# A nanobody against ribosomal protein uL29

The target is uL29, a small helical protein of the bacterial large ribosomal subunit. The site spans its N-terminal region and adjoining helices, where charged side chains surround a few hydrophobic ones.

Target sequence: MKARELQELRQGSSPQDLQEKVQDLKSELFNLRFQLATGQLENPMRIREVKKSIAQIKTILREKELRAFEQ

Starting nanobody: QVQLVESVGGLVQPGDSLRLSCAASGPIFKVKVMAWFRQVPGKEREFVSHITGDGVTNYADSVEGRFTISRDSAKRTVYLQMNTLAPEDTAAYYCAAYERWYLFLGDESLVDSWGQGTLVTVSS

Predicted structure:
């Protein structure tokens, strides 16, 4: 994901929204892997971008969890 | 089924602005992303912009800086503010709704609901 989009997620997205996005991305990743296996995927870099975006969103989730423990 | 109704488009001059709206009805709680696509006759539909329920926006390179997508507080209506219109922006504009979020939203085959489309003509 672009840095601007990640910043918007940090500022405006709830942990529930972020968890839903991770689930949706995992479904997208499964479909892209299926397309690759059947020779239908034109751009394999999409798989890398989805995997990268899952990791980035999980990092934001962890940041929000760590802040929730600060009292 | 989610229903989408676009506002009336128009005929405008180069440099003009126009605001499109799209009203969603039905089971709108299923909608995660609202988007705008456009189609020049004889070409494939192309992505213009999207907005997620949590406010994340994106734009095609050809419209970034000139077009702005927004939504009302009730999240039932999405708007496309089109500034500095050029003849190249002449197209049928379609509202689209996704029931899932995708990283690659520009693929029209992933759209769950379409509007009927509205014509925007920018004279040359």

Numbering is sequential along each chain. Every structure and binding verdict here comes from computation rather than experiment. Each variant is built on, and compared with, the best design so far, called the baseline.

## CDR3 along the helices

What does R100Y/L103H do? The binder's R100 rests against target D24, while L103 packs on E49, V50 and S53 and hydrogen-bonds through its backbone to E28. The result is a large predicted loss. No reliable pose emerges, perhaps because a positive charge leaves an acidic surface while a polar ring displaces a well-seated leucine.

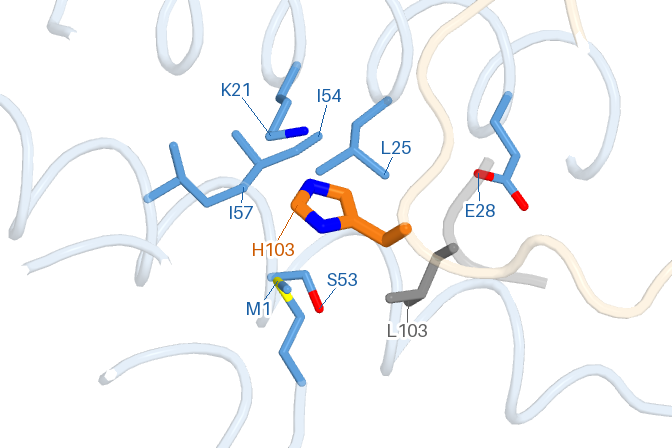
L103H overlaid on the baseline pose near target L25, E28 and S53, with the old side chain gray, the new one orange and target residues blue. Here and below, any dashes link polar atoms that lie close in one sampled model; the description keeps to bonds found in a majority of the models.

How does N58Y/L103K fare? In CDR2, N58 lies against target E5, and L103 again starts beside V50. This variant is a far poorer predicted binder, with no dependable placement. Lysine might seem suited to nearby glutamates, but burying its charge could be costly; the bulkier Y58 may also contribute.

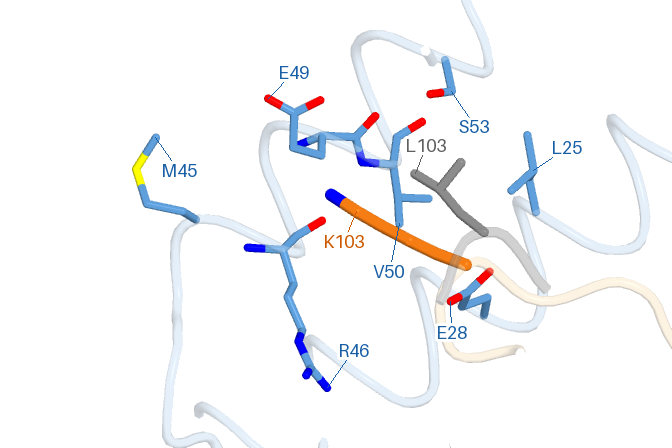
L103K overlaid on the baseline pose among target E28, E49, V50 and S53.

What about exchanging rings, with Y102H/F104W? Y102 packs on target E28; F104 covers R46, E49 and V50, its backbone bonded to E28. The pair underperforms in silico. H102 only grazes E28, and W104 keeps the packing but loses the backbone bond. Binder D107 gains a salt bridge to R46 and CDR2 contacts shift, but weaker anchoring at E28 probably matters more.

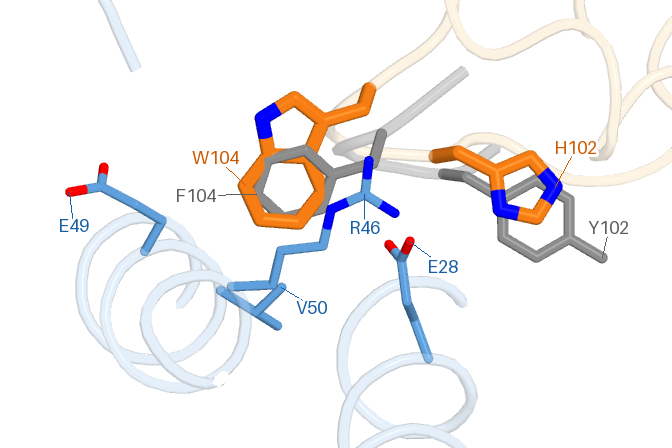
Y102H and F104W beside target E28, R46, E49 and V50.

What happens with W101L/L103I? W101 spreads across target M1, K21, D24, L25 and I57, with a backbone bond to D24, while L103 meets E49, V50 and S53. These replacements are predicted to impair binding severely, and the pose becomes uncertain. Both remain hydrophobic, suggesting that shape matters for at least one of them.

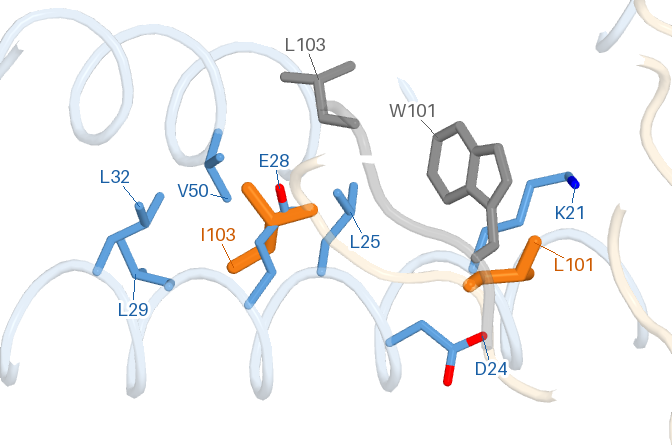
W101L and L103I overlaid on the baseline pose near target K21, D24, L25 and V50.

And W101T/F104H? These alter the rings lying on target L25 and V50, respectively. The variant is predicted to destabilize the complex greatly, leaving no convincing pose. Small threonine and polar histidine probably cover those nonpolar surfaces poorly.

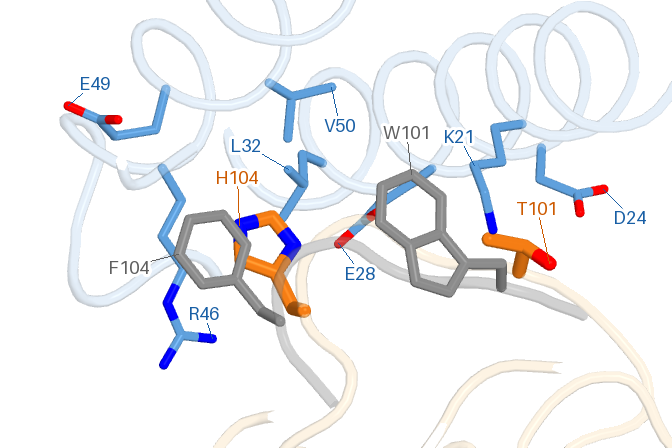
W101T and F104H overlaid on the baseline pose near target K21, D24, R46 and V50.

## CDR2 and the target's first loop

What follows from D54L/Y102K? The binder's D54 hydrogen-bonds to target S13 and forms a salt bridge with K21, despite sitting near the like-charged D17; Y102 lies on E28. A large predicted loss follows, without a trustworthy pose. Leucine cannot make aspartate's polar bonds and lysine lacks tyrosine's flat face, so either could be responsible.

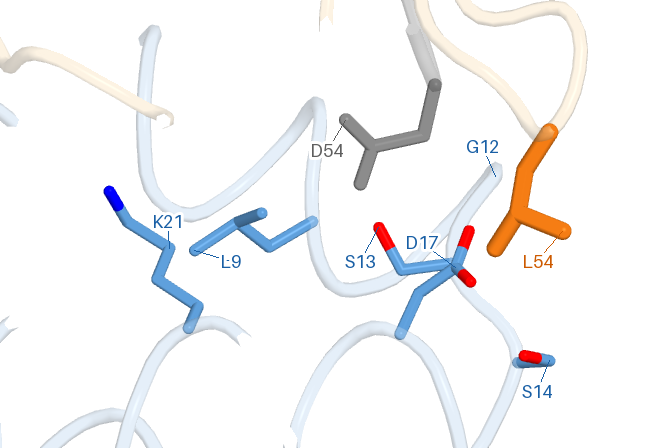
D54L near target S13, D17 and K21.

Where does T52S lead? The binder's T52 only brushes target K21. Predicted binding is essentially unchanged, and the baseline stays. Serine brushes K21 too, so the missing methyl group seems to contribute little.

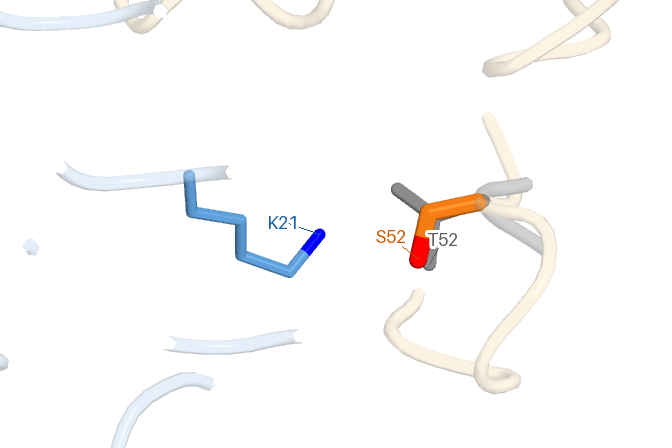
T52S beside target K21.

What is the effect of D54G/F104V? D54 links to target S13 and K21, and F104 covers R46, E49 and V50. The variant underperforms badly in silico and has no well-defined pose. Trimming both side chains plausibly loosens both loops at once.

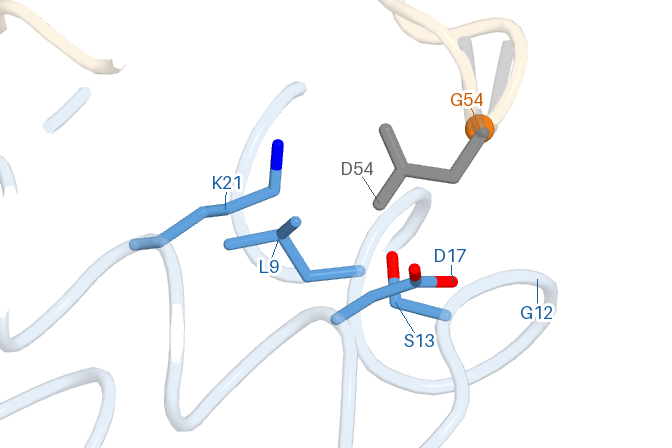
D54G overlaid on the baseline pose near target S13, D17 and K21.

How does N58D compare? The binder's N58 packs on target E5. The replacement leaves predicted binding about level and is not kept. D58 forms salt bridges with K2 and R4 but stays close to the negative E5, so attraction and repulsion may cancel.

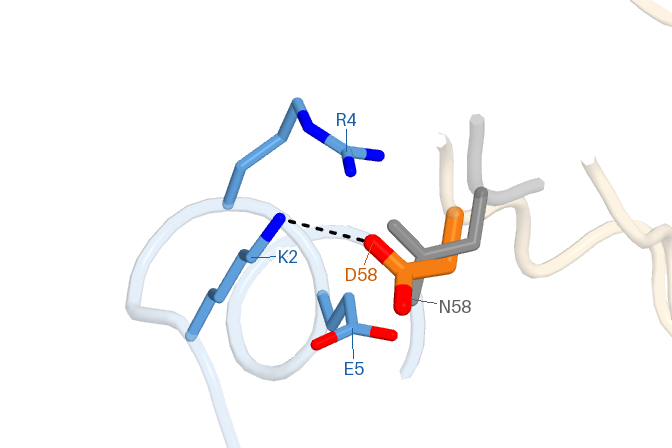
N58D among target K2, R4 and E5.

## Both loops, from R4 to R46

What comes of G55H/R100K? G55 hardly reaches target E8, and R100 packs on D24. This variant outperforms the baseline in silico and takes its place. H55 still hardly reaches E8 and K100 still packs on D24, so these contacts explain neither the gain nor which replacement supplies it.

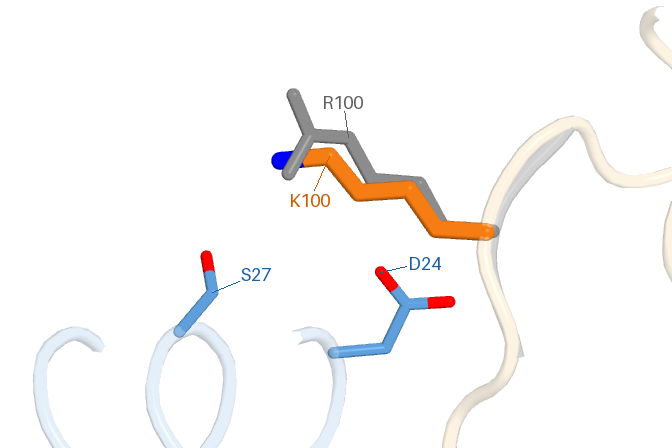
R100K near target D24 and S27.

What does T57Y change? The binder's T57 hydrogen-bonds to target R4 and E8 through both backbone and side chain. The replacement brings a predicted gain and is carried forward. Y57 keeps the backbone bond to R4 and a hydrogen bond to E8, and now packs on both. Its ring probably adds surface against their long side chains while preserving polar contact.

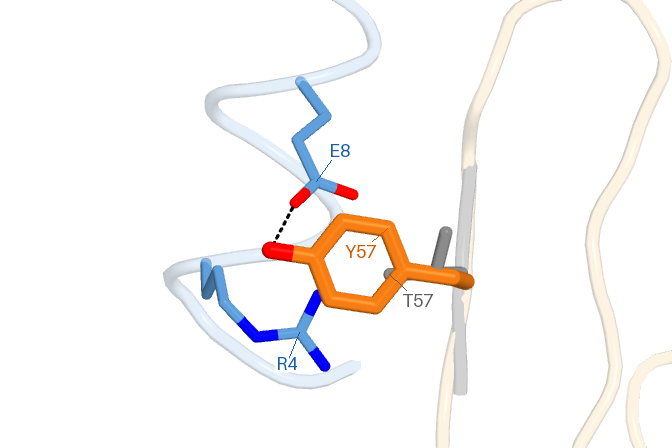
T57Y with target R4 and E8.

How about D54E/F104S? D54 bonds to target S13 and K21, while F104 lies over R46, E49 and V50. The pair is a much poorer predicted binder. E54 keeps the salt bridge and reaches L9 and G12, but loses the S13 hydrogen bond. S104 hydrogen-bonds to E28 and R46 yet gives up the ring's packing, and binder N58 loses a bond to K2. The new polar contacts apparently cannot repay those losses.

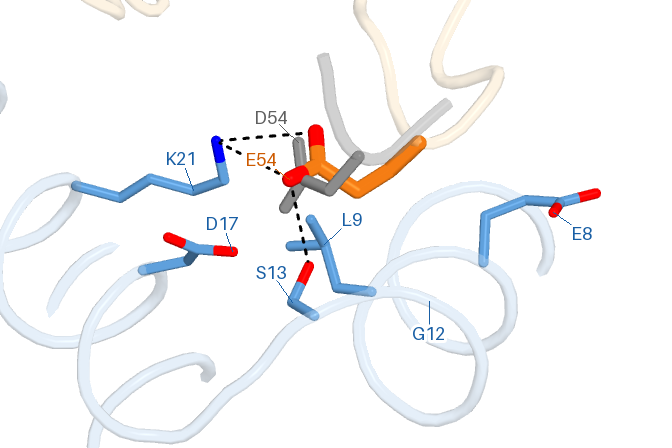
D54E near target L9, G12, S13 and K21.

What results from Y57T/W101F? The binder's Y57 packs on target R4 and E8, and W101 on M1, K21, L25 and I57. Predicted binding holds roughly steady, so the baseline remains. T57 recovers its earlier hydrogen bonds, while F101 loses target I57, packs on D24 and keeps the backbone bond there. Since threonine at 57 previously fared worse than tyrosine, phenylalanine may be compensating.

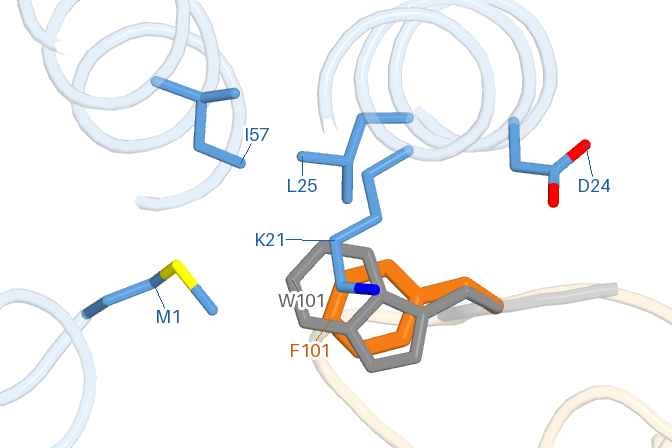
W101F among target M1, K21, D24, L25 and I57.

How does D54G/V56Y perform? D54 engages target S13 and K21, and V56 nestles against E5 and L9. The variant is predicted to destabilize the complex sharply, and its placement is unresolved. Glycine again removes the polar links, and tyrosine may crowd valine's space.

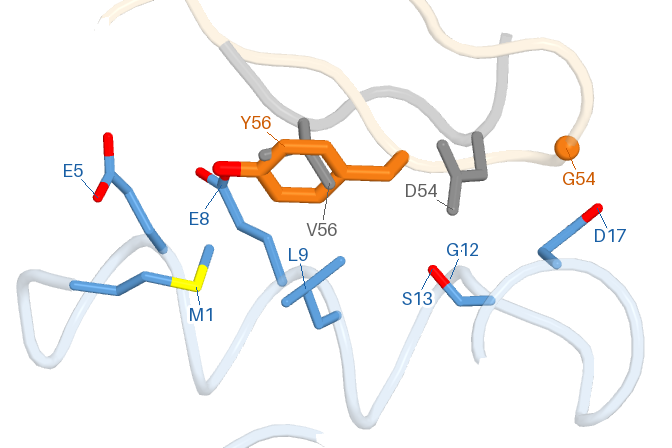
D54G and V56Y near target E5, L9, S13 and D17.

And D54N/Y57L? These change the binder's partner for target S13 and K21 and its ring on R4 and E8. The predicted loss is large. N54 makes no lasting contact and L57 merely grazes E5, while V56 leaves L9 and L103 leaves S53. Although W101 gains packing on D24, CDR2 seems to slip without its charge and ring.

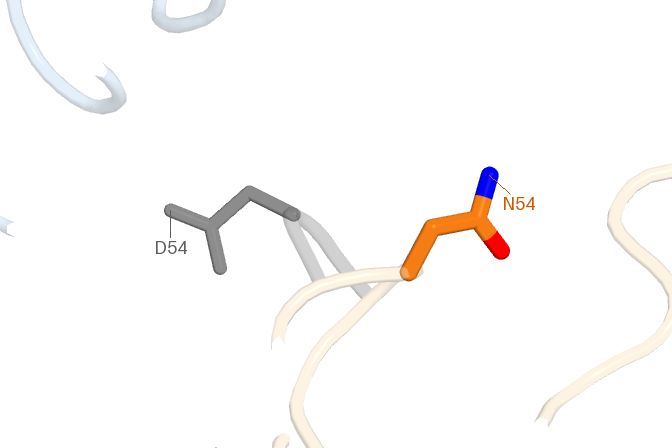
D54N, with the earlier binder overlaid on the variant's pose and no target residue near enough to draw.

## CDR3 around D24 and E28

What does Y102F/L103V do? Y102 rests on target E28, and L103 on E49, V50 and S53. Though chemically conservative, the pair underperforms heavily in silico, with no credible pose. The missing hydroxyl, the shorter branched side chain, or both may spoil the fit.

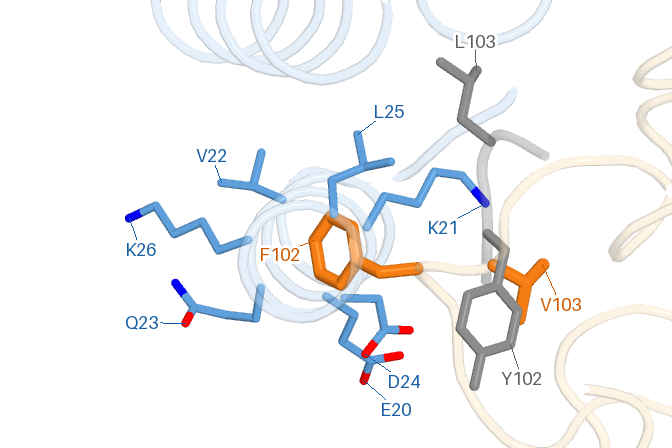
Y102F and L103V overlaid on the baseline pose near target K21, D24 and L25.

What of Y102M alone? The tyrosine's packing partner is target E28. This single replacement is predicted to impair binding drastically, and no firm pose is found. Such a modest contact hardly explains it; the ring may also hold CDR3 in shape.

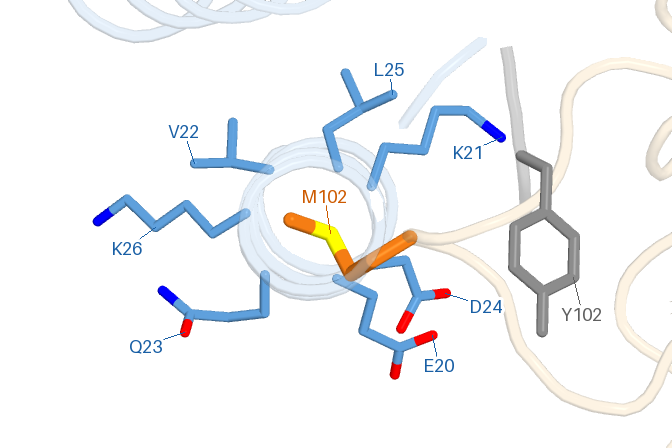
Y102M overlaid on the baseline pose near target K21, D24 and L25.

How does W101Y/G106D fare? W101 covers target M1, K21, L25 and I57, with its backbone bonded to D24; G106 has no consistent contact. The variant is a better predicted binder and becomes the baseline. Y101 packs more narrowly, on K21 and D24, and retains the backbone bond, while D106 forms a salt bridge with R46. That charge pair is a plausible source of the gain, though neither replacement is tried alone.

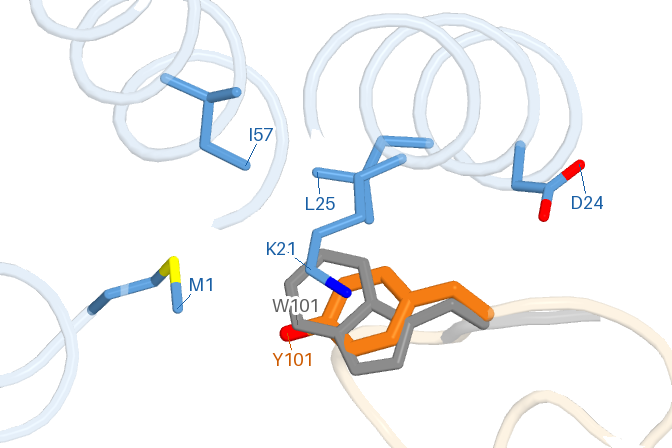
W101Y among target M1, K21, D24, L25 and I57.

## The whole interface

The best design carries G55H/T57Y/R100K/W101Y/G106D. It has a confidently modelled interface and far outperforms the starting nanobody in silico.

Final nanobody: QVQLVESVGGLVQPGDSLRLSCAASGPIFKVKVMAWFRQVPGKEREFVSHITGDHVYNYADSVEGRFTISRDSAKRTVYLQMNTLAPEDTAAYYCAAYEKYYLFLDDESLVDSWGQGTLVTVSS

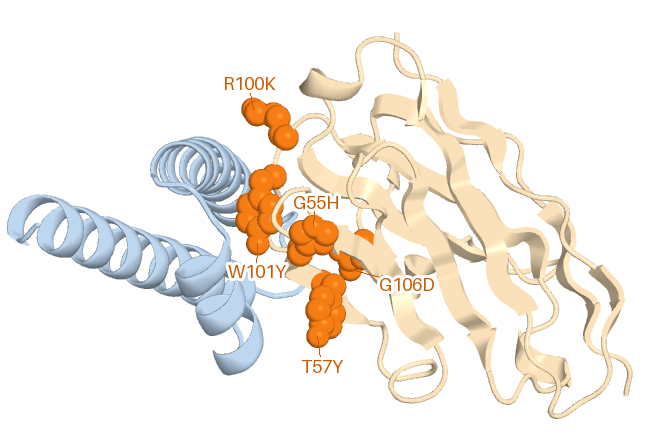
The final complex, with the target pale blue, the binder pale orange and side chains that differ from the start as orange spheres.

The predictions favor a CDR3 whose backbone bonds to target D24 and E28, with an aromatic residue at binder position 101, tyrosine at 102, and L103 and F104 packed around target V50. Matching charges flank this core: binder K100 lies on D24, D106 pairs with R46, and K32, never varied, pairs with E20 and D24. In CDR2 they favor aspartate at 54 for target S13 and K21, valine at 56 against E5 and L9, and tyrosine at 57 against R4. Binder positions 52 and 58 tolerate the small changes tried.

The predictions disfavor nonaromatic residues at 101 and 102, small or polar ones at 104, and replacing D54 or L103, even with close relatives. Most of that evidence comes from paired replacements; only for Y102 does a single change isolate the predicted loss.